Student: The target is an Immunity protein 35 domain-containing protein from Hymenobacter, or possibly one domain of it.

Target sequence: MLTKQEARRVAQTALAVIQEMPGNADLGLVLIGPLATESDLAWVFPFNTSEYVQTGNVGAMAVGVGPILVNRATGVPFVAPPMPLEHLLAQYAASNGEPYNWF

The starting design is a 91-residue minibinder: EEEEEEEEEMSEEAKKAKKEMMKIAKDFKEEYPDPSSATKEALDEFVAKILDVVEETTKKMPGKGRRRRRRILWYIALNIILIIVVAIKNA

This is the structural model for those sequences.
């Protein structure tokens, strides 16, 4: 199973891909390290813009995004839609930690 | 048309789009069995093909709820892209 450090490396790479997607070039996306959460199936890495994280400025907040999950067994990343963490983890477990089964 | 018919049609279009994106990903993996050998240009083209499926599928949808449905397709596309690109970058 992946350690937190190994999973963070995967999440950071996924964040870089998100950053490079069309329309996101002006965002400075960062993982919110203190909010990272361990669960049975996945490491959970919340993220948002650096400005929002540092200042609390709601105008800088990226909306419509959820955390990056990294499957502890496979290392496969999944960017979740925004939802309460408890519900997110339950749905992730129901999809057997497979992103293709979520949608 | 009825809202139920719109929702069923959108589900079928989403399934078709998902299958098309997965085939693009499969074809990419066959072309680059060693993913580290893919050039930046090849990777950029792969990403563009996936995102084109989202845009073309979105054009087929009714204007009502198009933004929400596009967001769902965007998440599907993003996660297919992540599986491929993260594997390459962490190889």
């Amino acid at each position: 199973m992946l350690t937190k450090q190994e999973a963070r490396r995967v999440a950071q790479t996924a964040l870089a891909v998100i950053q490079e997607m069309p329309g996101n070039a002006d965002l400075g996306l960062v993982l919110i390290g203190p909010l990272a959460t361990e669960s049975d199936l996945a490491w959970v890495f919340p993220f948002n813009t650096s400005e929002y994280v540092q200042t609390g400025n709601v105008g800088a907040m990226a909306v419509g995004v959820g955390p990056i999950l990294v499957n502890r067994a496979t290392g496969v990343p999944f960017v979740a839609p925004p939802m309460p963490l408890e519900h997110l983890l339950a749905q992730y477990a129901a999809s057997n930690g497979e992103p293709y089964n979520w949608f | 048309e009825e809202e139920e018919e719109e929702e069923e049609e959108m589900s079928e279009e989403a399934k078709k789009a998902k299958k098309e994106m997965m085939k693009i990903a499969k074809d990419f993996k066959e072309e680059y069995p060693d993913p580290s050998s893919a050039t930046k240009e090849a990777l950029d083209e792969f990403v563009a093909k996936i995102l084109d499926v989202v845009e073309e599928t979105t054009k087929k949808m009714p204007g009502k709820g198009r933004r929400r449905r596009r967001r769902i397709l965007w998440y599907i596309a993003l996660n297919i892209i992540l599986i491929i690109v993260v594997a390459i970058k962490n190889a």

Where does it sit?

Tutor: Mainly its third helix lies across a largely nonpolar site. The target offers a helix carrying Thr13, Ala14 and Val17, a strand from Val76 to Ala80, and nearby Met21, Gly64, Tyr100 and Phe103. All structures and binding effects here come from computed models, not measurements.

Student: The first step combines Asn79Leu and Leu82Tyr in the binder. What happens?

Tutor: It underperforms badly in silico, with no reliable placement on the target. Binder Asn79 originally hydrogen-bonds to the backbone of target Val79, which a leucine side chain cannot do. Binder Leu82 fits among target Ala14, Val17 and Val79, where tyrosine may be too bulky. Either mutation could be responsible.

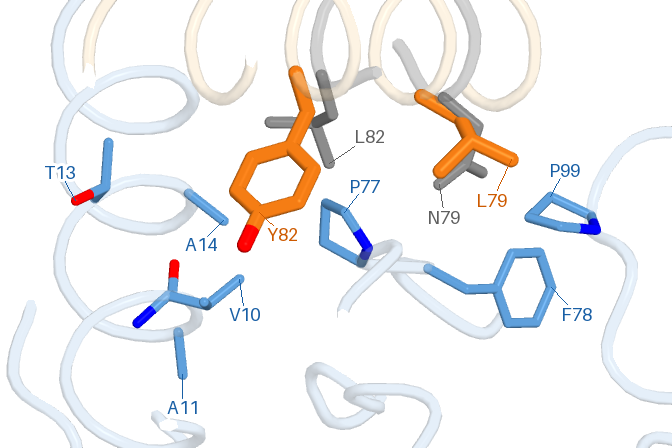
Leu82Tyr and Asn79Leu are overlaid on the earlier pose near target Ala14, Pro77 and Phe78, with old side chains gray, new ones orange and target residues blue. These views use one predicted model apiece and draw its polar contacts as dashes; the text goes by what most predictions agree on, which may be fewer bonds.

Student: What about Leu51Gly with Tyr75Arg?

Tutor: That gives a poorer predicted binder. Glycine gives up the leucine's contact with target Met21 and Pro22. The tyrosine hydrogen-bonds to the backbone of target Gly64 and covers Val79, Ala80, Pro81 and Phe103, while arginine keeps only Pro81. Both mutations shed nonpolar contact, so their shares are unclear.

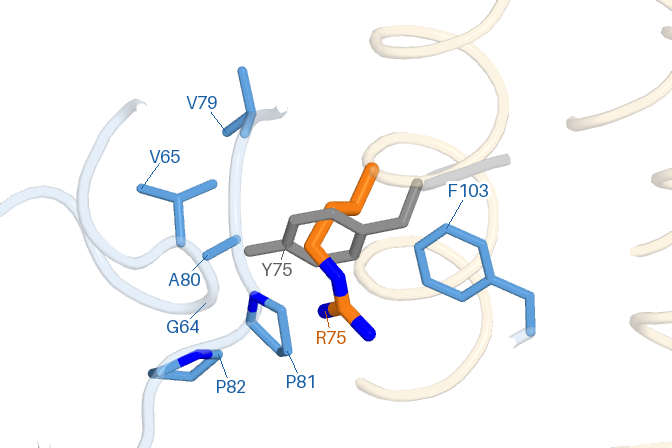
Tyr75Arg is shown with target Gly64, Val79, Pro81 and Phe103.

Student: And Ile80Val?

Tutor: It is predicted to be harmless. Both side chains touch target Tyr100, so the extra carbon seems dispensable. Without a gain, the starting sequence remains the working design.

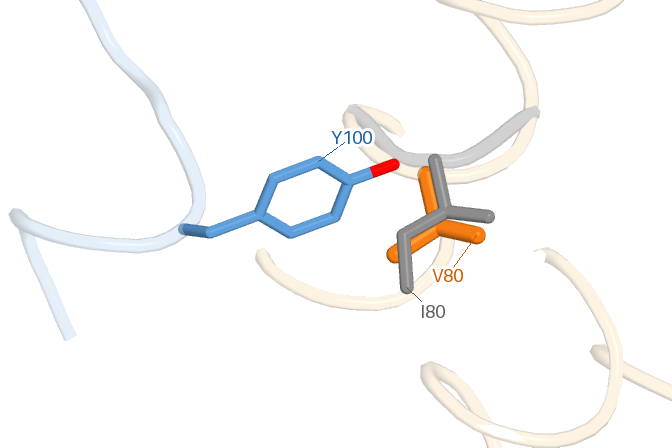
Ile80Val is shown beside target Tyr100.

Student: How does Asn90Leu fare?

Tutor: It outperforms the start in silico and becomes the working design. Asparagine hydrogen-bonds to target Thr13. Leucine gives up that bond but rests against Arg9, Val10 and Thr13 on the target helix, and binder Lys89 gains contact with target Val17. Broader nonpolar contact probably outweighs an exposed hydrogen bond.

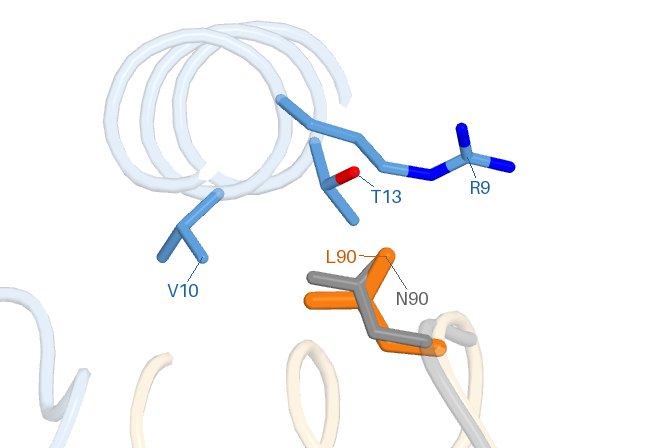
Asn90Leu is shown with target Arg9, Val10 and Thr13.

Student: What does Val86Leu do?

Tutor: It is predicted to be very harmful. Valine nestles against target Thr13, Ala14 and Pro77, whereas leucine loses Ala14. Binder residues 80, 82 and 83 also lose contacts. The longer side chain may prop the helix away from a snug spot.

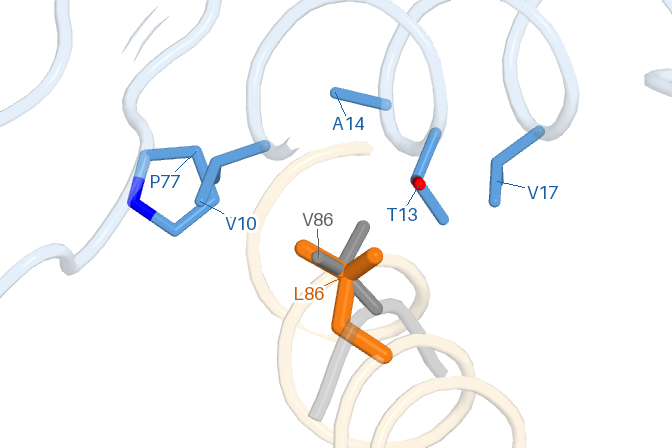
Val86Leu is shown with target Thr13, Ala14 and Pro77.

Student: Next is Leu82Val with Ile83Ala.

Tutor: The pair is neutral in silico and is not kept. At binder position 82, valine trades target Ile18 for Pro77 while retaining Ala14, Val17 and Val79. At 83, isoleucine reaches target Val76, Pro99 and Tyr100, but alanine only grazes Tyr100. Both could be unimportant, or their effects could cancel.

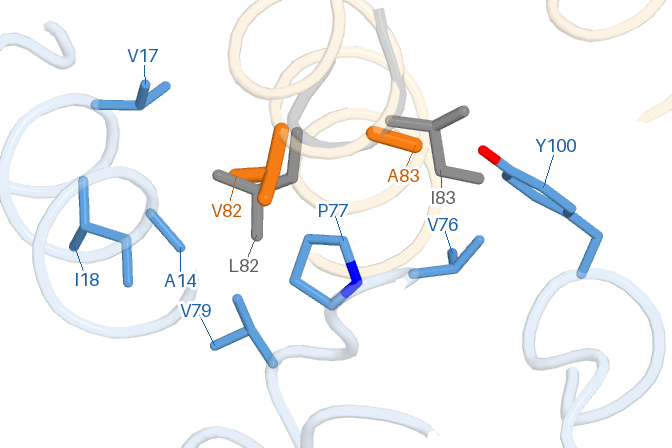
Leu82Val and Ile83Ala are shown with target Ala14, Val17, Pro77 and Tyr100.

Student: What about Tyr75Thr?

Tutor: It is predicted to be harmless, and is not adopted. Threonine keeps target Phe103 but loses the Gly64 hydrogen bond and the contacts with Val79, Ala80 and Pro81. The contacts do not explain why this costs so little, but the tyrosine appears less essential than it looks.

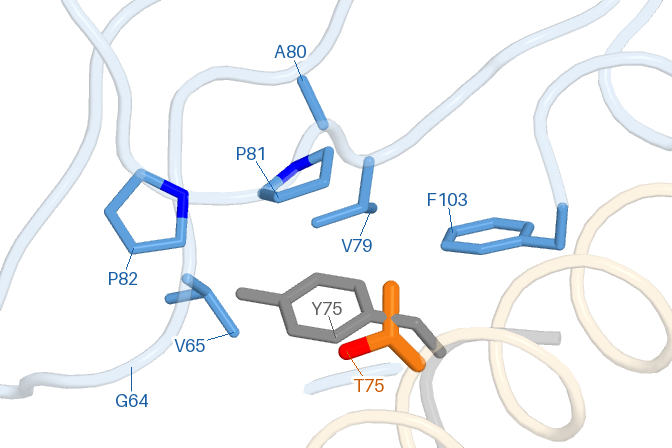
Tyr75Thr is shown with target Gly64, Val79, Pro81 and Phe103.

Student: And Lys18Leu together with Leu90Tyr?

Tutor: This is a much poorer predicted binder. Leucine at binder position 18 still touches target Tyr100 but cannot make the lysine's hydrogen bond to its backbone. Tyrosine at 90 keeps target Arg9 and Val10 but loses Thr13. Binder Tyr75, Ile80 and Lys89 lose contacts too. This step alone cannot divide the blame.

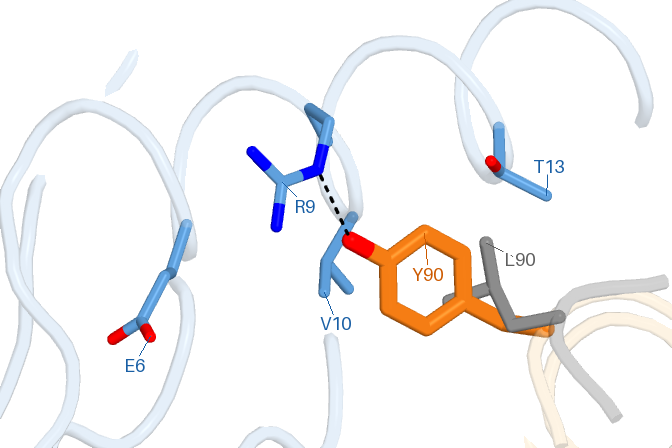
Leu90Tyr is shown with target Glu6, Arg9, Val10 and Thr13.

Student: How about Arg71Lys?

Tutor: It makes no appreciable predicted difference, so arginine stays. Both side chains are long and positively charged, and both only brush target Gly64 in these models.

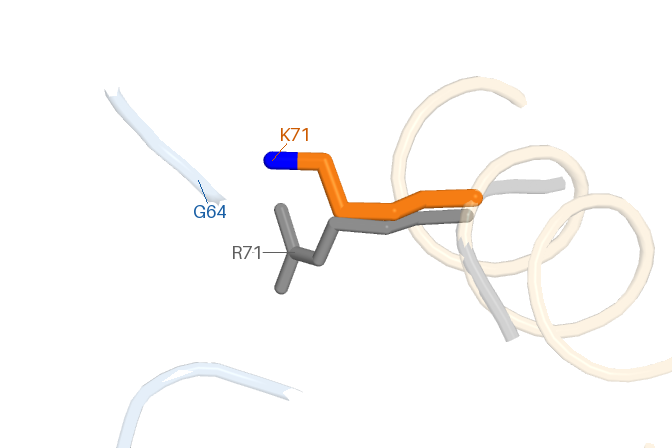
Arg71Lys is shown near target Gly64.

Student: What does Leu90Tyr do alone?

Tutor: It underperforms in silico. Again target Thr13 drops out of reach, and binder Lys89 loses target Val17. A rigid ring seems to suit this part of the target helix less than leucine does. The setback is smaller than with Lys18Leu included, suggesting that losing the lysine also hurts.

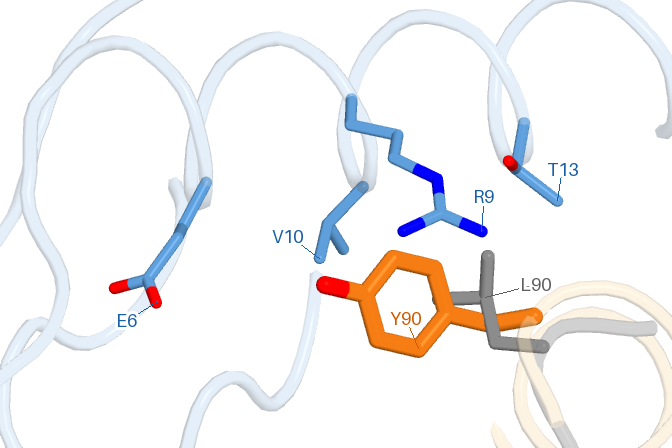
Leu90Tyr is shown against target Arg9, Val10 and Thr13.

Student: And Leu82Val alone?

Tutor: It is predicted to be helpful, and joins Leu90 in the working design. Valine again exchanges target Ile18 for Pro77, and binder Asn79 gains nonpolar contact with target Val79. A shorter side chain may let the helix settle closer to the target strand. This also implies that Ile83Ala cancels the benefit in the earlier pair.

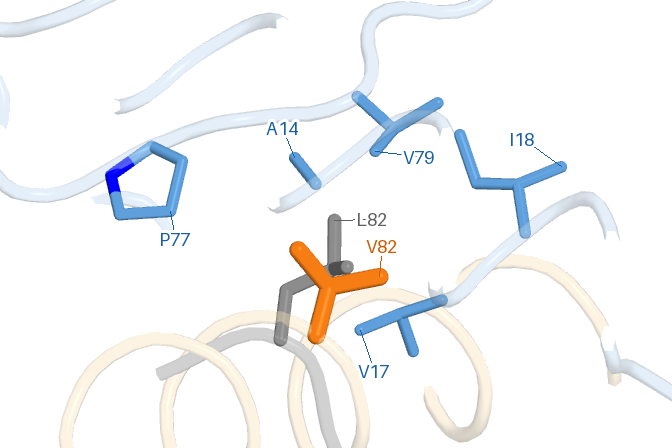
Leu82Val is shown among target Ala14, Val17, Ile18, Pro77 and Val79.

Student: What happens with Ile81Arg and Lys89Pro?

Tutor: They are predicted to be severely harmful, and the complex has no dependable arrangement. Binder Ile81 lies at the fringe of target Val17 and Met21, while Lys89 leans on target Thr13 and Val17. Arginine brings charge near nonpolar groups, and proline tends to disrupt helices. Either could matter.

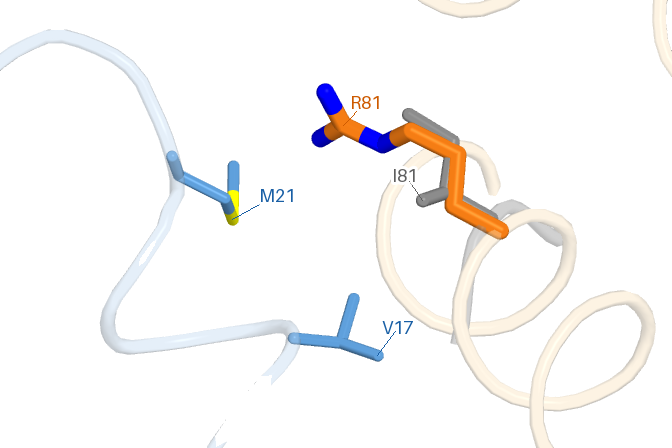
Ile81Arg is shown near target Val17 and Met21.

Student: What about Trp74Ile?

Tutor: In silico it is harmless, though not retained. The tryptophan only skims target Met21, and isoleucine makes no consistent contact. The large ring apparently contributes little.

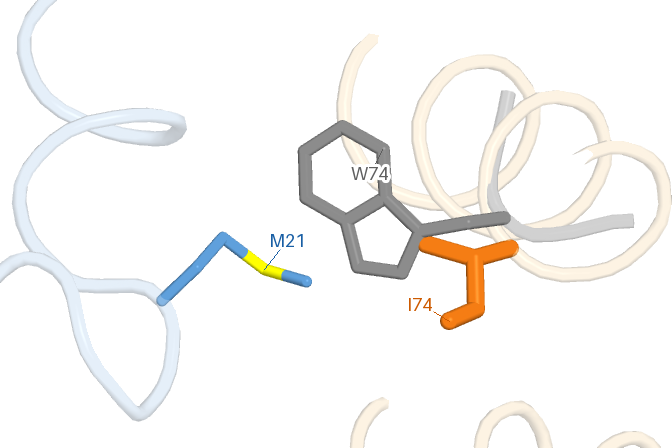
Trp74Ile is shown near target Met21.

Student: Next come Tyr75Met and Val82Met.

Tutor: Together they make a poorer predicted binder. Methionine at 75 loses the bond to target Gly64 and contact with Pro81, though it adds Val65. Methionine at 82 reaches target Ile18 but loses Val79. Since 75 tolerates threonine and 82 benefits from shortening, I suspect Val82Met, although it is not isolated.

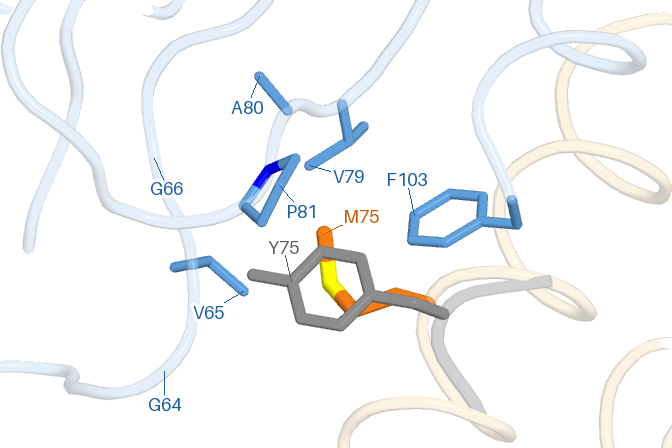
Tyr75Met is shown with target Gly64, Val65, Val79 and Phe103.

Student: And Leu78Val with Ile88Val?

Tutor: The pair outperforms the working design in silico, and both are carried forward. Binder Val78 keeps the leucine's contacts with target Met21 and Val79, while neither residue at 88 steadily touches the target. Binder Arg71 now meets target Gly64 and hydrogen-bonds to its backbone. Slightly closer seating could explain that, but neither mutation can take the credit alone.

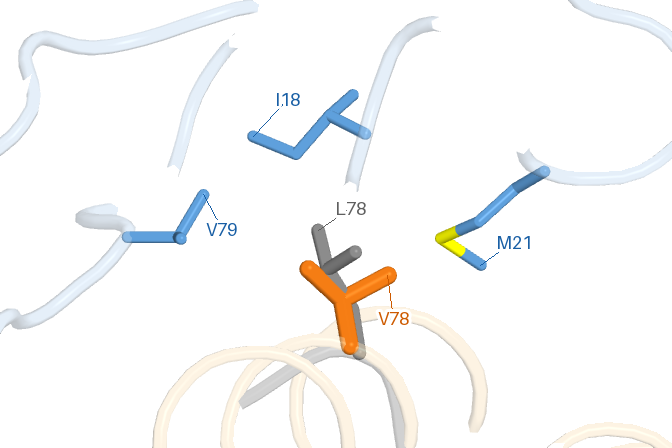
Leu78Val is shown with target Ile18, Met21 and Val79.

Student: What about Ile83Val with Leu90Tyr?

Tutor: That combination is predicted to be harmful. Valine only grazes target Val76, Pro77, Pro99 and Tyr100, all of which isoleucine contacts well. Tyrosine gains a hydrogen bond to the backbone of target Arg9 but loses Val10, and binder Lys89 loses target Thr13 and Val17. Leu90Tyr is already unfavorable alone, so the valine's share is uncertain.

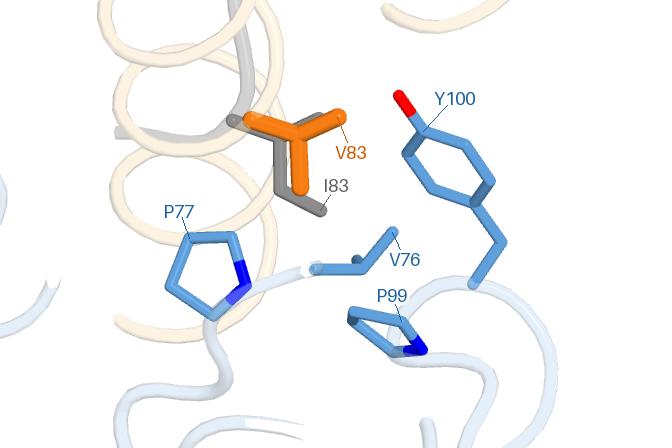
Ile83Val is shown with target Val76, Pro77, Pro99 and Tyr100.

Student: How does Ile80Phe do?

Tutor: It is neutral in silico and is left out. Phenylalanine still touches target Tyr100, although binder Met22 loses that residue and binder Leu51 loses target Met21. With valine also tolerated, position 80 seems to accept nonpolar side chains of various sizes.

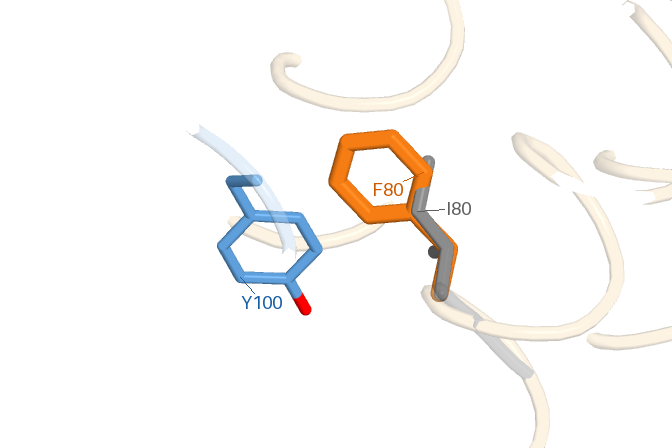
Ile80Phe is shown beside target Tyr100.

Student: And the binder's Ile76Val?

Tutor: The prediction is that it is harmless, with no gain to keep. Valine preserves the contact with target Phe103, which presumably needs only a modest nonpolar partner.

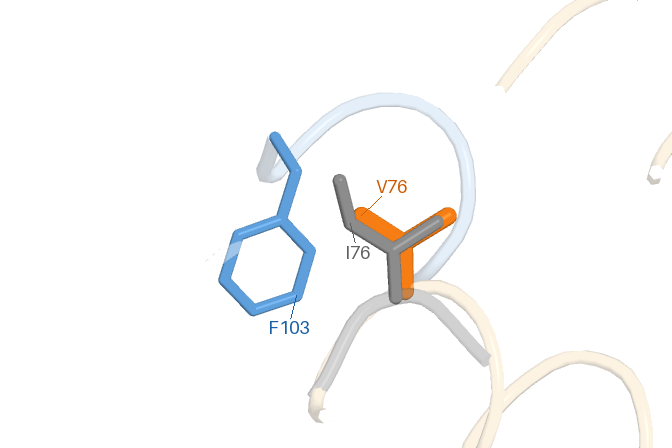
Ile76Val is shown beside target Phe103.

Student: What does Lys18Ala do?

Tutor: It underperforms in silico. In the working design, binder Lys18 hydrogen-bonds to the backbones of target Tyr100 and Phe103, whereas alanine makes no steady contact. Binder Ile83 also loses target Pro77 and Tyr100. The lysine's amino group probably secures this edge, which fits the Lys18Leu result too.

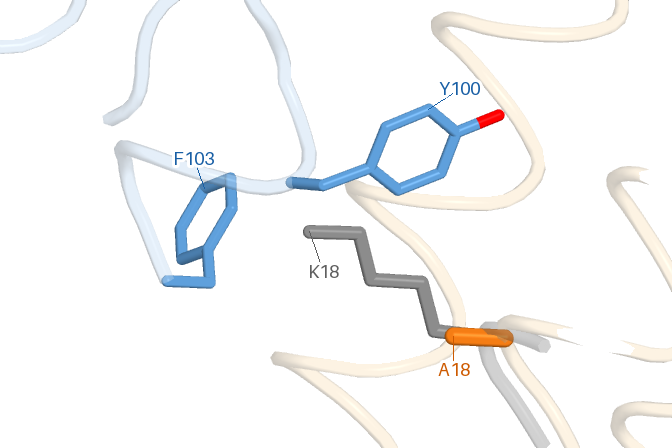
Lys18Ala is shown near target Tyr100 and Phe103.

Student: Which design comes out best overall?

Tutor: The one carrying Leu78Val, Leu82Val, Ile88Val and Asn90Leu. It is a far better predicted binder than the start, with a confidently modelled interface.

Its sequence is: EEEEEEEEEMSEEAKKAKKEMMKIAKDFKEEYPDPSSATKEALDEFVAKILDVVEETTKKMPGKGRRRRRRILWYIAVNIIVIIVVAVKLA

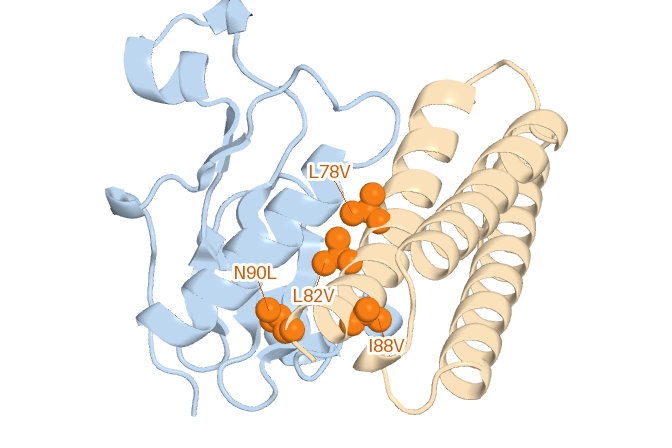
The final complex shows the target in pale blue and the binder in pale orange, with side chains that differ from the start as orange spheres.

Student: So what does this target want from a binder?

Tutor: The predictions favor a helix with compact nonpolar side chains between the target's helix and strand. That means valine at binder positions 82 and 86, facing target Ala14 and Pro77, and possibly at 78. Longer nonpolar residues suit the flanks: isoleucine at 83 toward target Pro99 and Tyr100, and leucine at 90 against target Val10 and Thr13.

They also favor keeping binder Lys18 for its hydrogen bonds to the target backbone. Binder Asn79 and Arg71 make such bonds too, though their importance is less certain. Binder positions 74, 75, 76 and 80 tolerate some substitution. The things to avoid are extra bulk at 86 and probably 82, tyrosine at 90, alanine at 18 or 83 and, on weaker evidence, charge at 81 or proline in the contacting helix.